# Design review: a minibinder against a bacterial DUF488 domain-containing protein

Target, a bacterial DUF488 domain-containing protein: MNLYTIGFTKKTAEDFFEALKKNGVKKIIDIRLNNKSQLAGFTKIPDFEYFLKLIGVEYEYYPEFAPDKKLLEDYRKKIINWNEYEKRYIELLNEREILNKVKNINFADCCLLCSEAEPDKCHRRLLAEYIAKKLERVNIIHIK

Starting design, a minibinder of 76 residues: SRREEIRRRYEEDYRDVARFLRRLARDDTNAEEAEEVQEFIRYYEAQFPERLNALLLAFDNDDDEDLEELEEEEEE

The two are predicted to dock like this:
């Protein structure tokens, strides 16, 4: 199965939605801590859900997959580096016991959404890799 | 300034959304769907001043610091 990821920064609305259409994405799985941020632009709820509906893409919000506020703040303030962020994020997923939820979600043609332009320092990559390790035959595709 | 950069980026995002919606209404919808999209575009355009003001107030109060793009610009 194909599991996609996408970030919205440094993309126009047109490029973002066309990328979803081109890849055949059927559902956005929003893993952001805050989906109503004033800085989310075209991805701010409720606008984003309407735009997705216009292109036939479903939307679901999973804040339990998001980092917590302290983890984000510590990283942004450079109190911790990326390696420490990565360890704490994985620990947070284990503490939240998300494995059963992951095993009960159909991720085929779903796309994990976060803000960062690139996946390499984003929890969307960490979560995608976690899912692929727990479920068999997952092909991760990071949409650029 | 950083405040002016945020305003400019919001205005660009707004224009990009409107362009996308107009193209969708023209190319990918029937007449009834196109009219619904045009009504939404008018609503969305009418909301711009209030949404811009809310964005700038959030910036002035540091309420939305979880977006990495703004953090990256400050780190330079």

The site centered on a hydrophobic patch formed by target F17, F42, Y50, F51 and L54, bordered by the acidic E14, E18 and D47. The binder's first two helices covered this patch, while its L55 and L70 lay against the target loop carrying Q38 and L39.

None of these binders was made or assayed, and every structure and outcome is a computed prediction. Each trial was compared with the parent sequence, meaning the best design up to that point. Residues below belong to the binder unless attributed to the target.

Trial 1. Y10H with E75P came out ahead in the prediction and became the parent sequence. Position 10, in helix 1, had no lasting target contact as either residue, and proline removed the tail's faint contact with target R76 and K78. Elsewhere, L24 gained packing on target I55, while E71 lost its salt bridge to target R76. These contacts did not clearly explain the gain, and neither substitution could be credited alone.

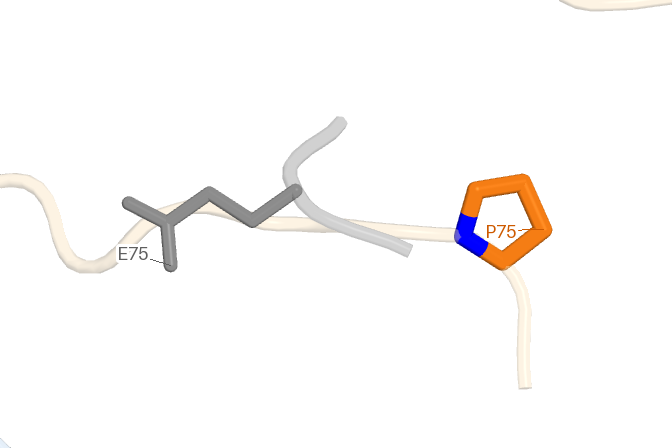
E75P, with the old binder overlaid on the new pose and the old side chain gray, the new orange and no target residue (otherwise blue) near enough to draw. Here and below, any dashes link polar atoms that lie close in one sampled model; some don't hold up in repeat predictions, and the text doesn't count them.

Trial 2. L21I with E36D ranked worse and was discarded. L21 in helix 1 had packed on target F51, whereas E36 in helix 2 had only grazed target Y50. The variant could not be placed reliably on the target. Isoleucine's branching near the backbone may have disturbed the packing, but this trial could not separate the two substitutions.

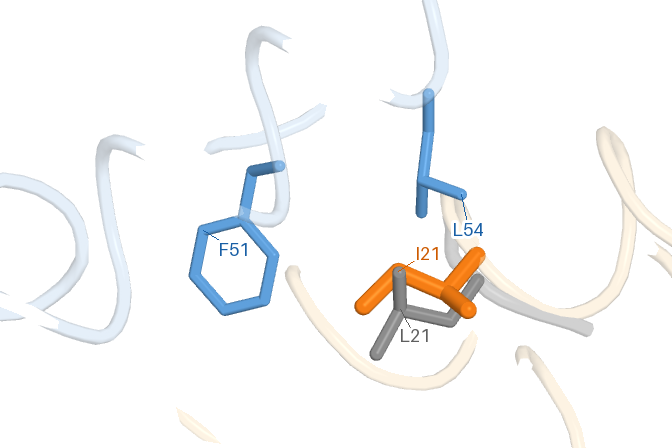
L21I beside target F51 and L54.

Trial 3. F20W ranked better and was carried forward. In the parent sequence, this helix 1 phenylalanine packed on target F17; tryptophan kept that contact and also reached target E14, F51 and I55. The larger ring probably covered the hydrophobic patch more completely.

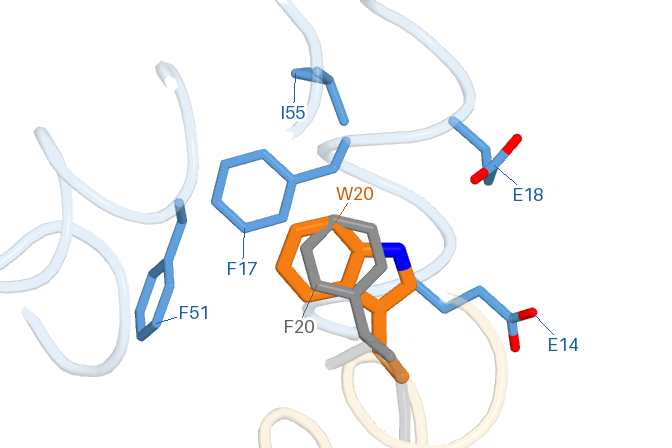
F20W with target E14, F17, E18, F51 and I55.

Trial 4. With F40Y, the design came out ahead in the prediction and replaced the parent sequence. The helix 2 ring still packed on target Y50 and F51, but now also packed against target D47 and hydrogen-bonded to it. Tyrosine's hydroxyl plausibly suited this boundary between aromatic and acidic surface.

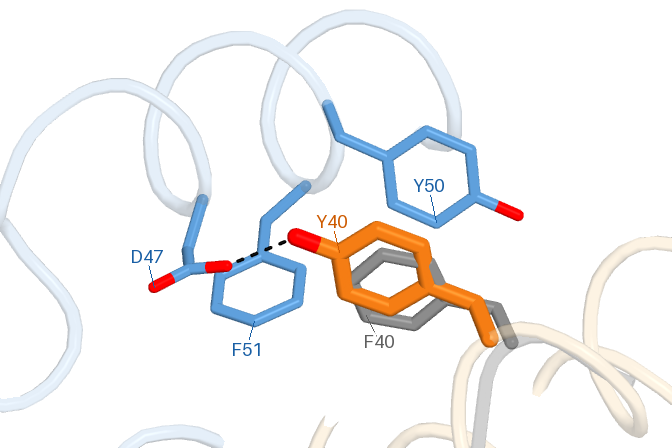
F40Y with target D47, Y50 and F51.

Trial 5. Y44R ranked about level and was not kept. Tyrosine in helix 2 had packed on target D47 and F51; arginine formed a salt bridge with the former and still packed on the latter. D13 and W20 gained contacts, while Y40 and A54 lost some packing. The new charge pair apparently offered no net advantage over the ring.

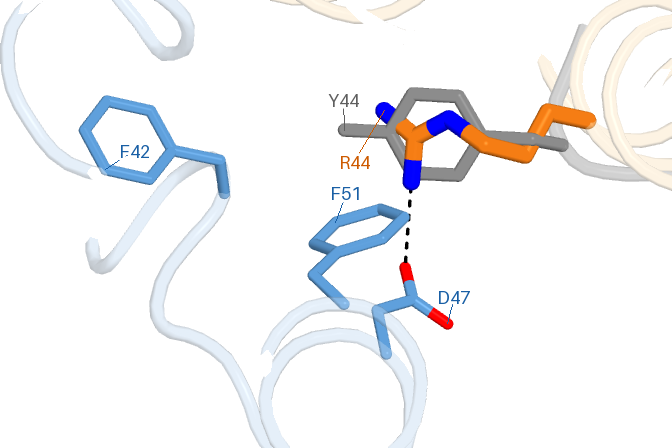
Y44R with target F42, D47 and F51.

Trial 6. V37A with D64F came out behind in the prediction and was dropped. In helix 2, valine's packing on target L54 gave way to alanine's slight touch on target Y50. In helix 3, aspartate's hydrogen bond to target N34 was lost, and phenylalanine only brushed target R76. The binder shifted, and gains at W20 and E65 did not compensate. Either loss could have mattered.

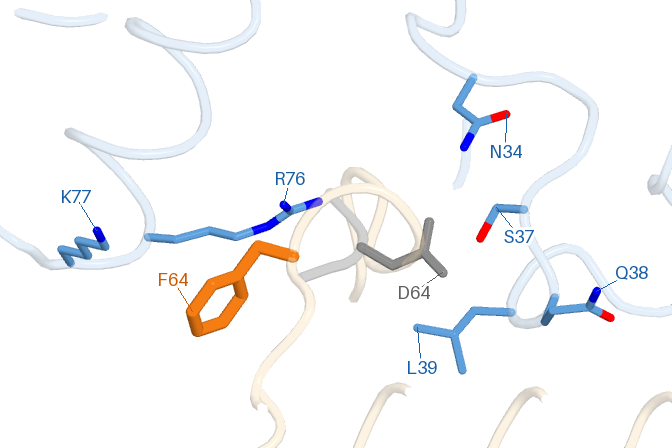
D64F with target N34, S37, Q38, L39, R76 and K77.

Trial 7. E65M left the ranking essentially unchanged, so the parent sequence stayed. Glutamate in helix 3 had scarcely met target N34, whereas methionine packed on target Q38. D66 and L67 also gained contacts, but A54 lost its packing on target Q38. Extra contact along this edge brought no predicted benefit.

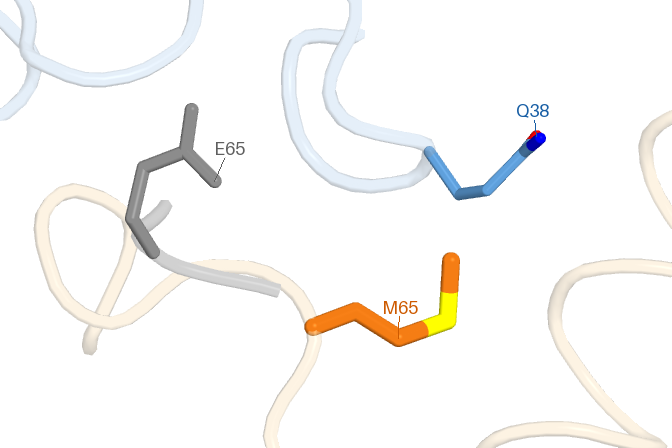
E65M near target Q38, with the old binder overlaid on the new pose.

Trial 8. F48Q with A54I ranked better, and both were retained. Both lay in helix 2, where position 48 had no steady contact before or after. Isoleucine packed on target Q38 as alanine had, and the pose shifted, with R51 now also packing there. A larger side chain at 54 may have fitted the loop better, but removing a hydrophobic ring away from the interface could also have helped.

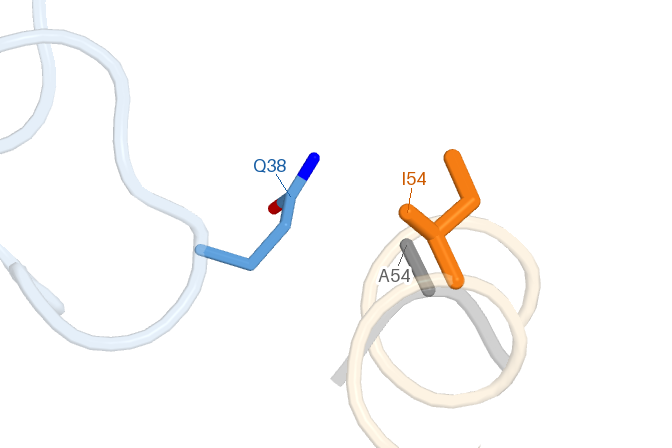
A54I beside target Q38.

Trial 9. E65A made no clear difference to the ranking and was set aside. Glutamate's marginal contact with target N34 became a backbone hydrogen bond. Together with the methionine result, this suggested that the side chain at 65 mattered little.

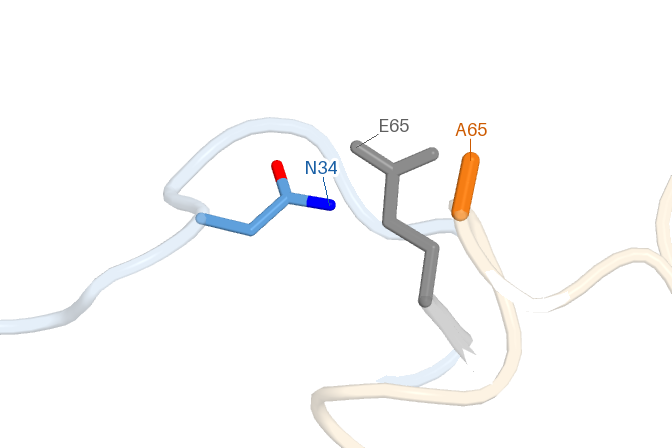
E65A beside target N34.

Trial 10. D13R with E73H ranked worse and was not adopted. At position 13 in helix 1, aspartate had skimmed target G41, and arginine touched target L39 and G41 only lightly. In the tail, histidine packed on target F8 and L39, where glutamate had held no steady contact. The binder moved and gained some packing, but V17 lost target A13, and both Y40 and R51 lost their polar bonds to target D47. Those losses may have outweighed the gains, though neither substitution could be singled out.

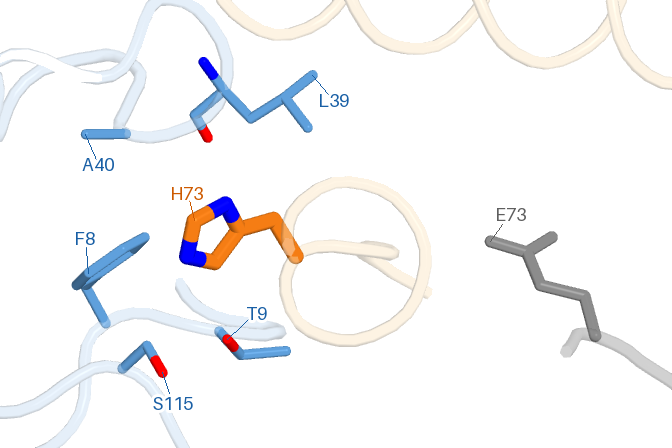
E73H with target F8, T9, L39, A40 and S115, the old binder overlaid on the new pose.

Trial 11. V17K came out far behind in the prediction and was rejected. Valine in helix 1 had nestled against target A13, F42 and F51; with lysine, no dependable binding arrangement emerged. A long, charged side chain was probably hard to accommodate in this close, nonpolar space.

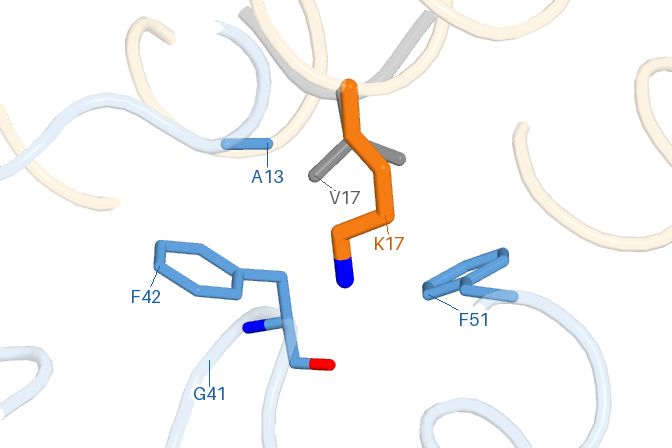
V17K with target A13, G41, F42 and F51.

Trial 12. E36D with Y44F ranked worse, leaving the parent sequence in place. Aspartate grazed target Y50 as glutamate had, and phenylalanine preserved tyrosine's packing on target D47 and F51. The pose shifted and W20 gained target I55, but the contacts did not account for the decline.

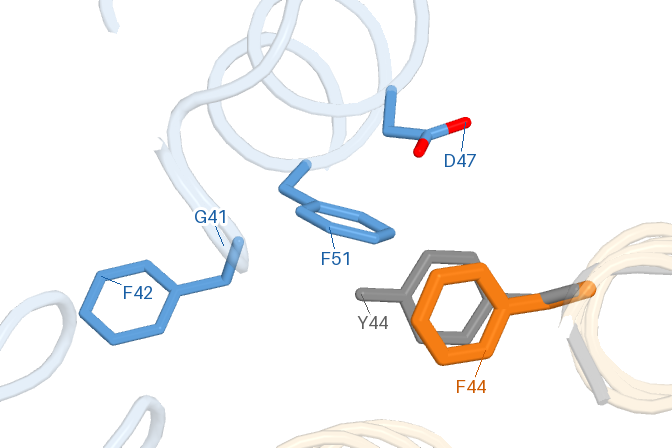
Y44F with target G41, F42, D47 and F51.

Trial 13. V17T came out ahead in the prediction and entered the parent sequence. Threonine kept valine's packing on target A13 and F51 but not on F42. W20 gained target A13 and R51 gained target K44, while D16 lost target T12. Unlike lysine, threonine is uncharged and close to valine in shape, which probably let it fit. Its advantage may have come from small adjustments around it.

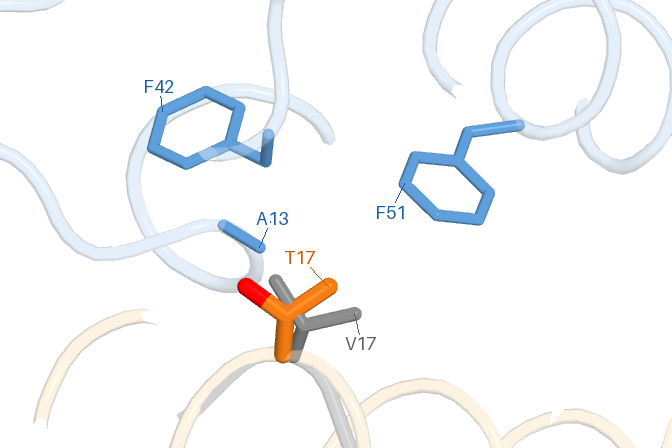
V17T with target A13, F42 and F51.

Trial 14. W20R ranked far worse and was discarded. Tryptophan had spanned target A13, E14, F17 and F51, and the arginine variant yielded no trustworthy model of the complex. Despite the nearby target glutamates, this position appeared to need a broad aromatic surface more than a positive charge.

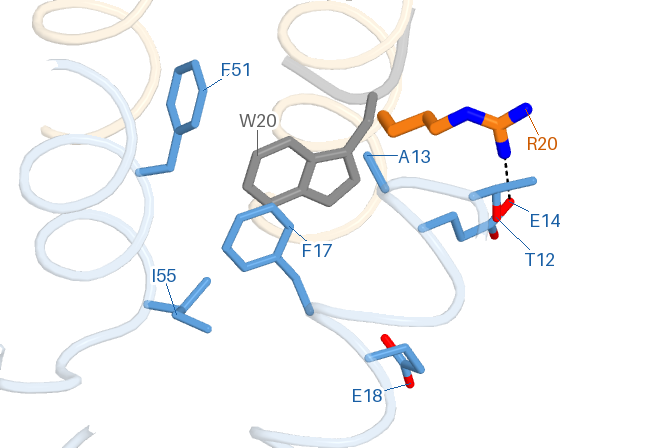
W20R with target T12, A13, E14, F17, E18, F51 and I55.

Trial 15. E72G came out even in the prediction and was not carried forward. Neither residue made lasting contact from this tail position, consistent with a side chain that contributed little.

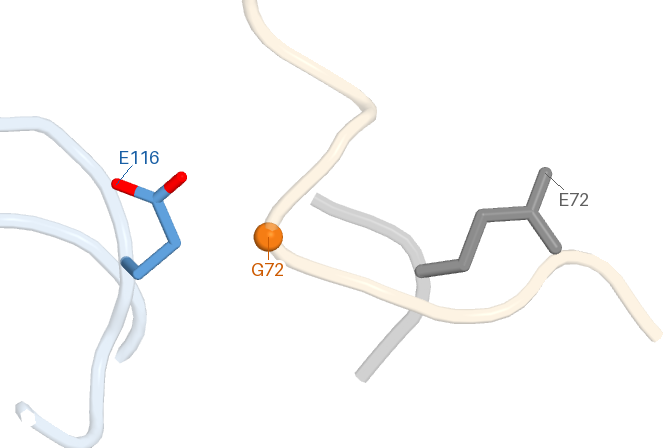
E72G near target E116, with the old binder overlaid on the new pose.

Trial 16. E36D alone ranked about the same as the parent sequence, which was retained. Both acids only brushed target Y50. This made L21I the likelier cause of the decline in trial 2, although the surrounding sequence had since changed.

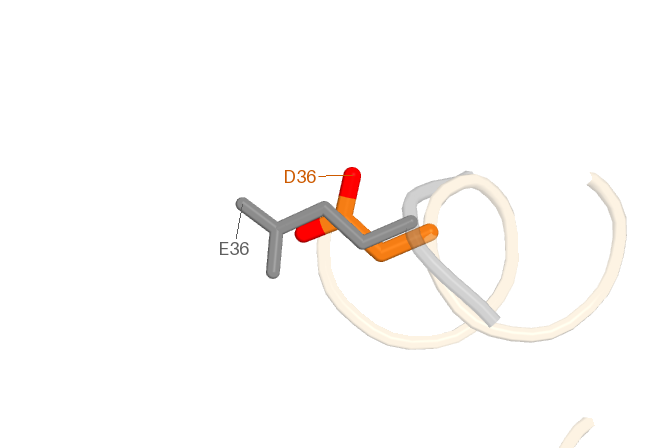
E36D, with no target residue near enough to draw.

Trial 17. For L57P, the ranking held roughly steady, and the substitution was not kept. Neither residue at this helix 2 position had a stable target contact, though the pose shifted. Proline usually disrupts helices, so the result was weak grounds for using it here.

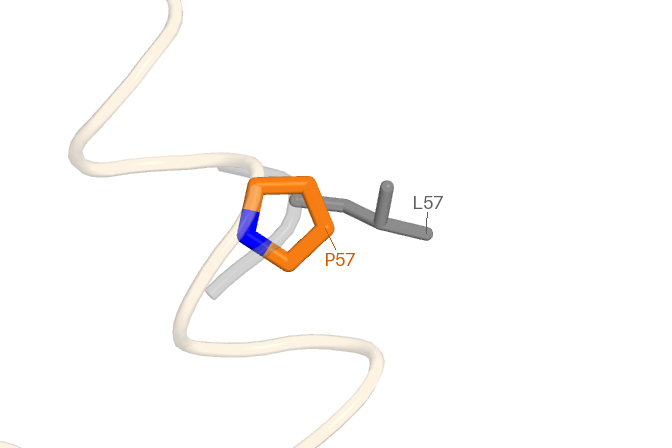
L57P, with no target residue within drawing range.

Trial 18. Y44F alone came out level in the prediction and was not adopted. Both rings packed on target D47 and F51, suggesting that this hydroxyl was dispensable. Neither half of trial 12 had now ranked worse on its own, so that decline may have depended on the combination or on the earlier parent sequence.

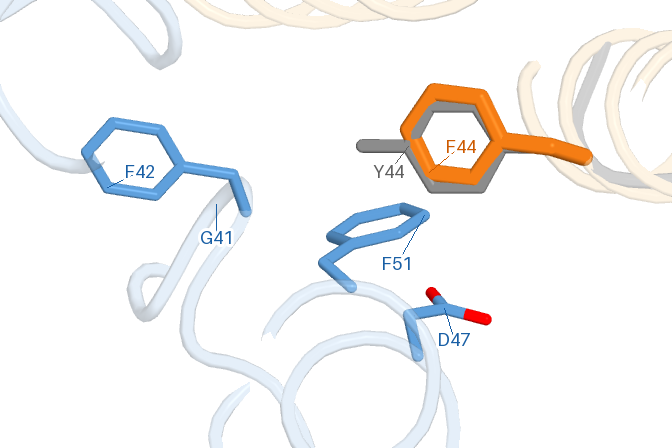
Y44F with target G41, F42, D47 and F51.

The best design came from trial 13 and carried Y10H, V17T, F20W, F40Y, F48Q, A54I and E75P. It ranked far better than the starting design, with a confidently predicted interface.

Final design: SRREEIRRRHEEDYRDTARWLRRLARDDTNAEEAEEVQEYIRYYEAQQPERLNILLLAFDNDDDEDLEELEEEEPE

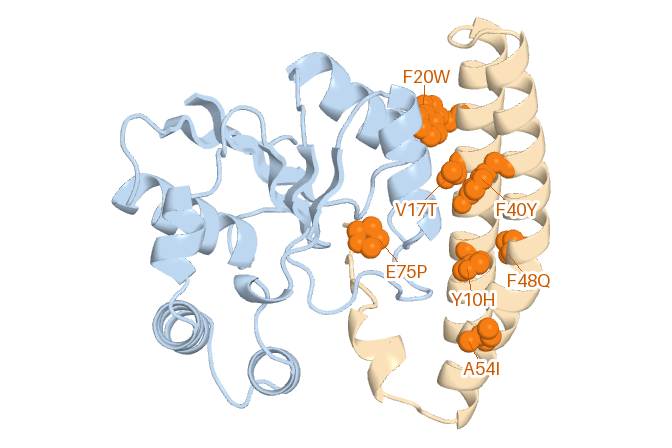
The final complex, with the target pale blue, the binder pale orange and side chains that differed from the start as orange spheres.

The predictions favored close packing around target F51, supplied by binder positions 17, 20, 21, 40 and 44. Position 20 did best with a large aromatic, tryptophan, and position 17 with a small, uncharged side chain, threonine. Position 40 favored tyrosine, which combined ring packing with a hydrogen bond to target D47, whereas position 44 tolerated tyrosine, phenylalanine or arginine. Leucine at 21 and valine at 37 looked worth keeping, though each was changed only as part of a pair.

Around this core, the final model paired R23 with target E14 and R51 with target D47, and packed I54 and L55 against target Q38. These contacts were not tested individually, and single substitutions at 36, 57, 65 and 72 made little difference. The predictions argued most strongly against long, positively charged side chains at 17 and 20, and more tentatively against changes that added peripheral contacts while giving up the polar bonds to target D47.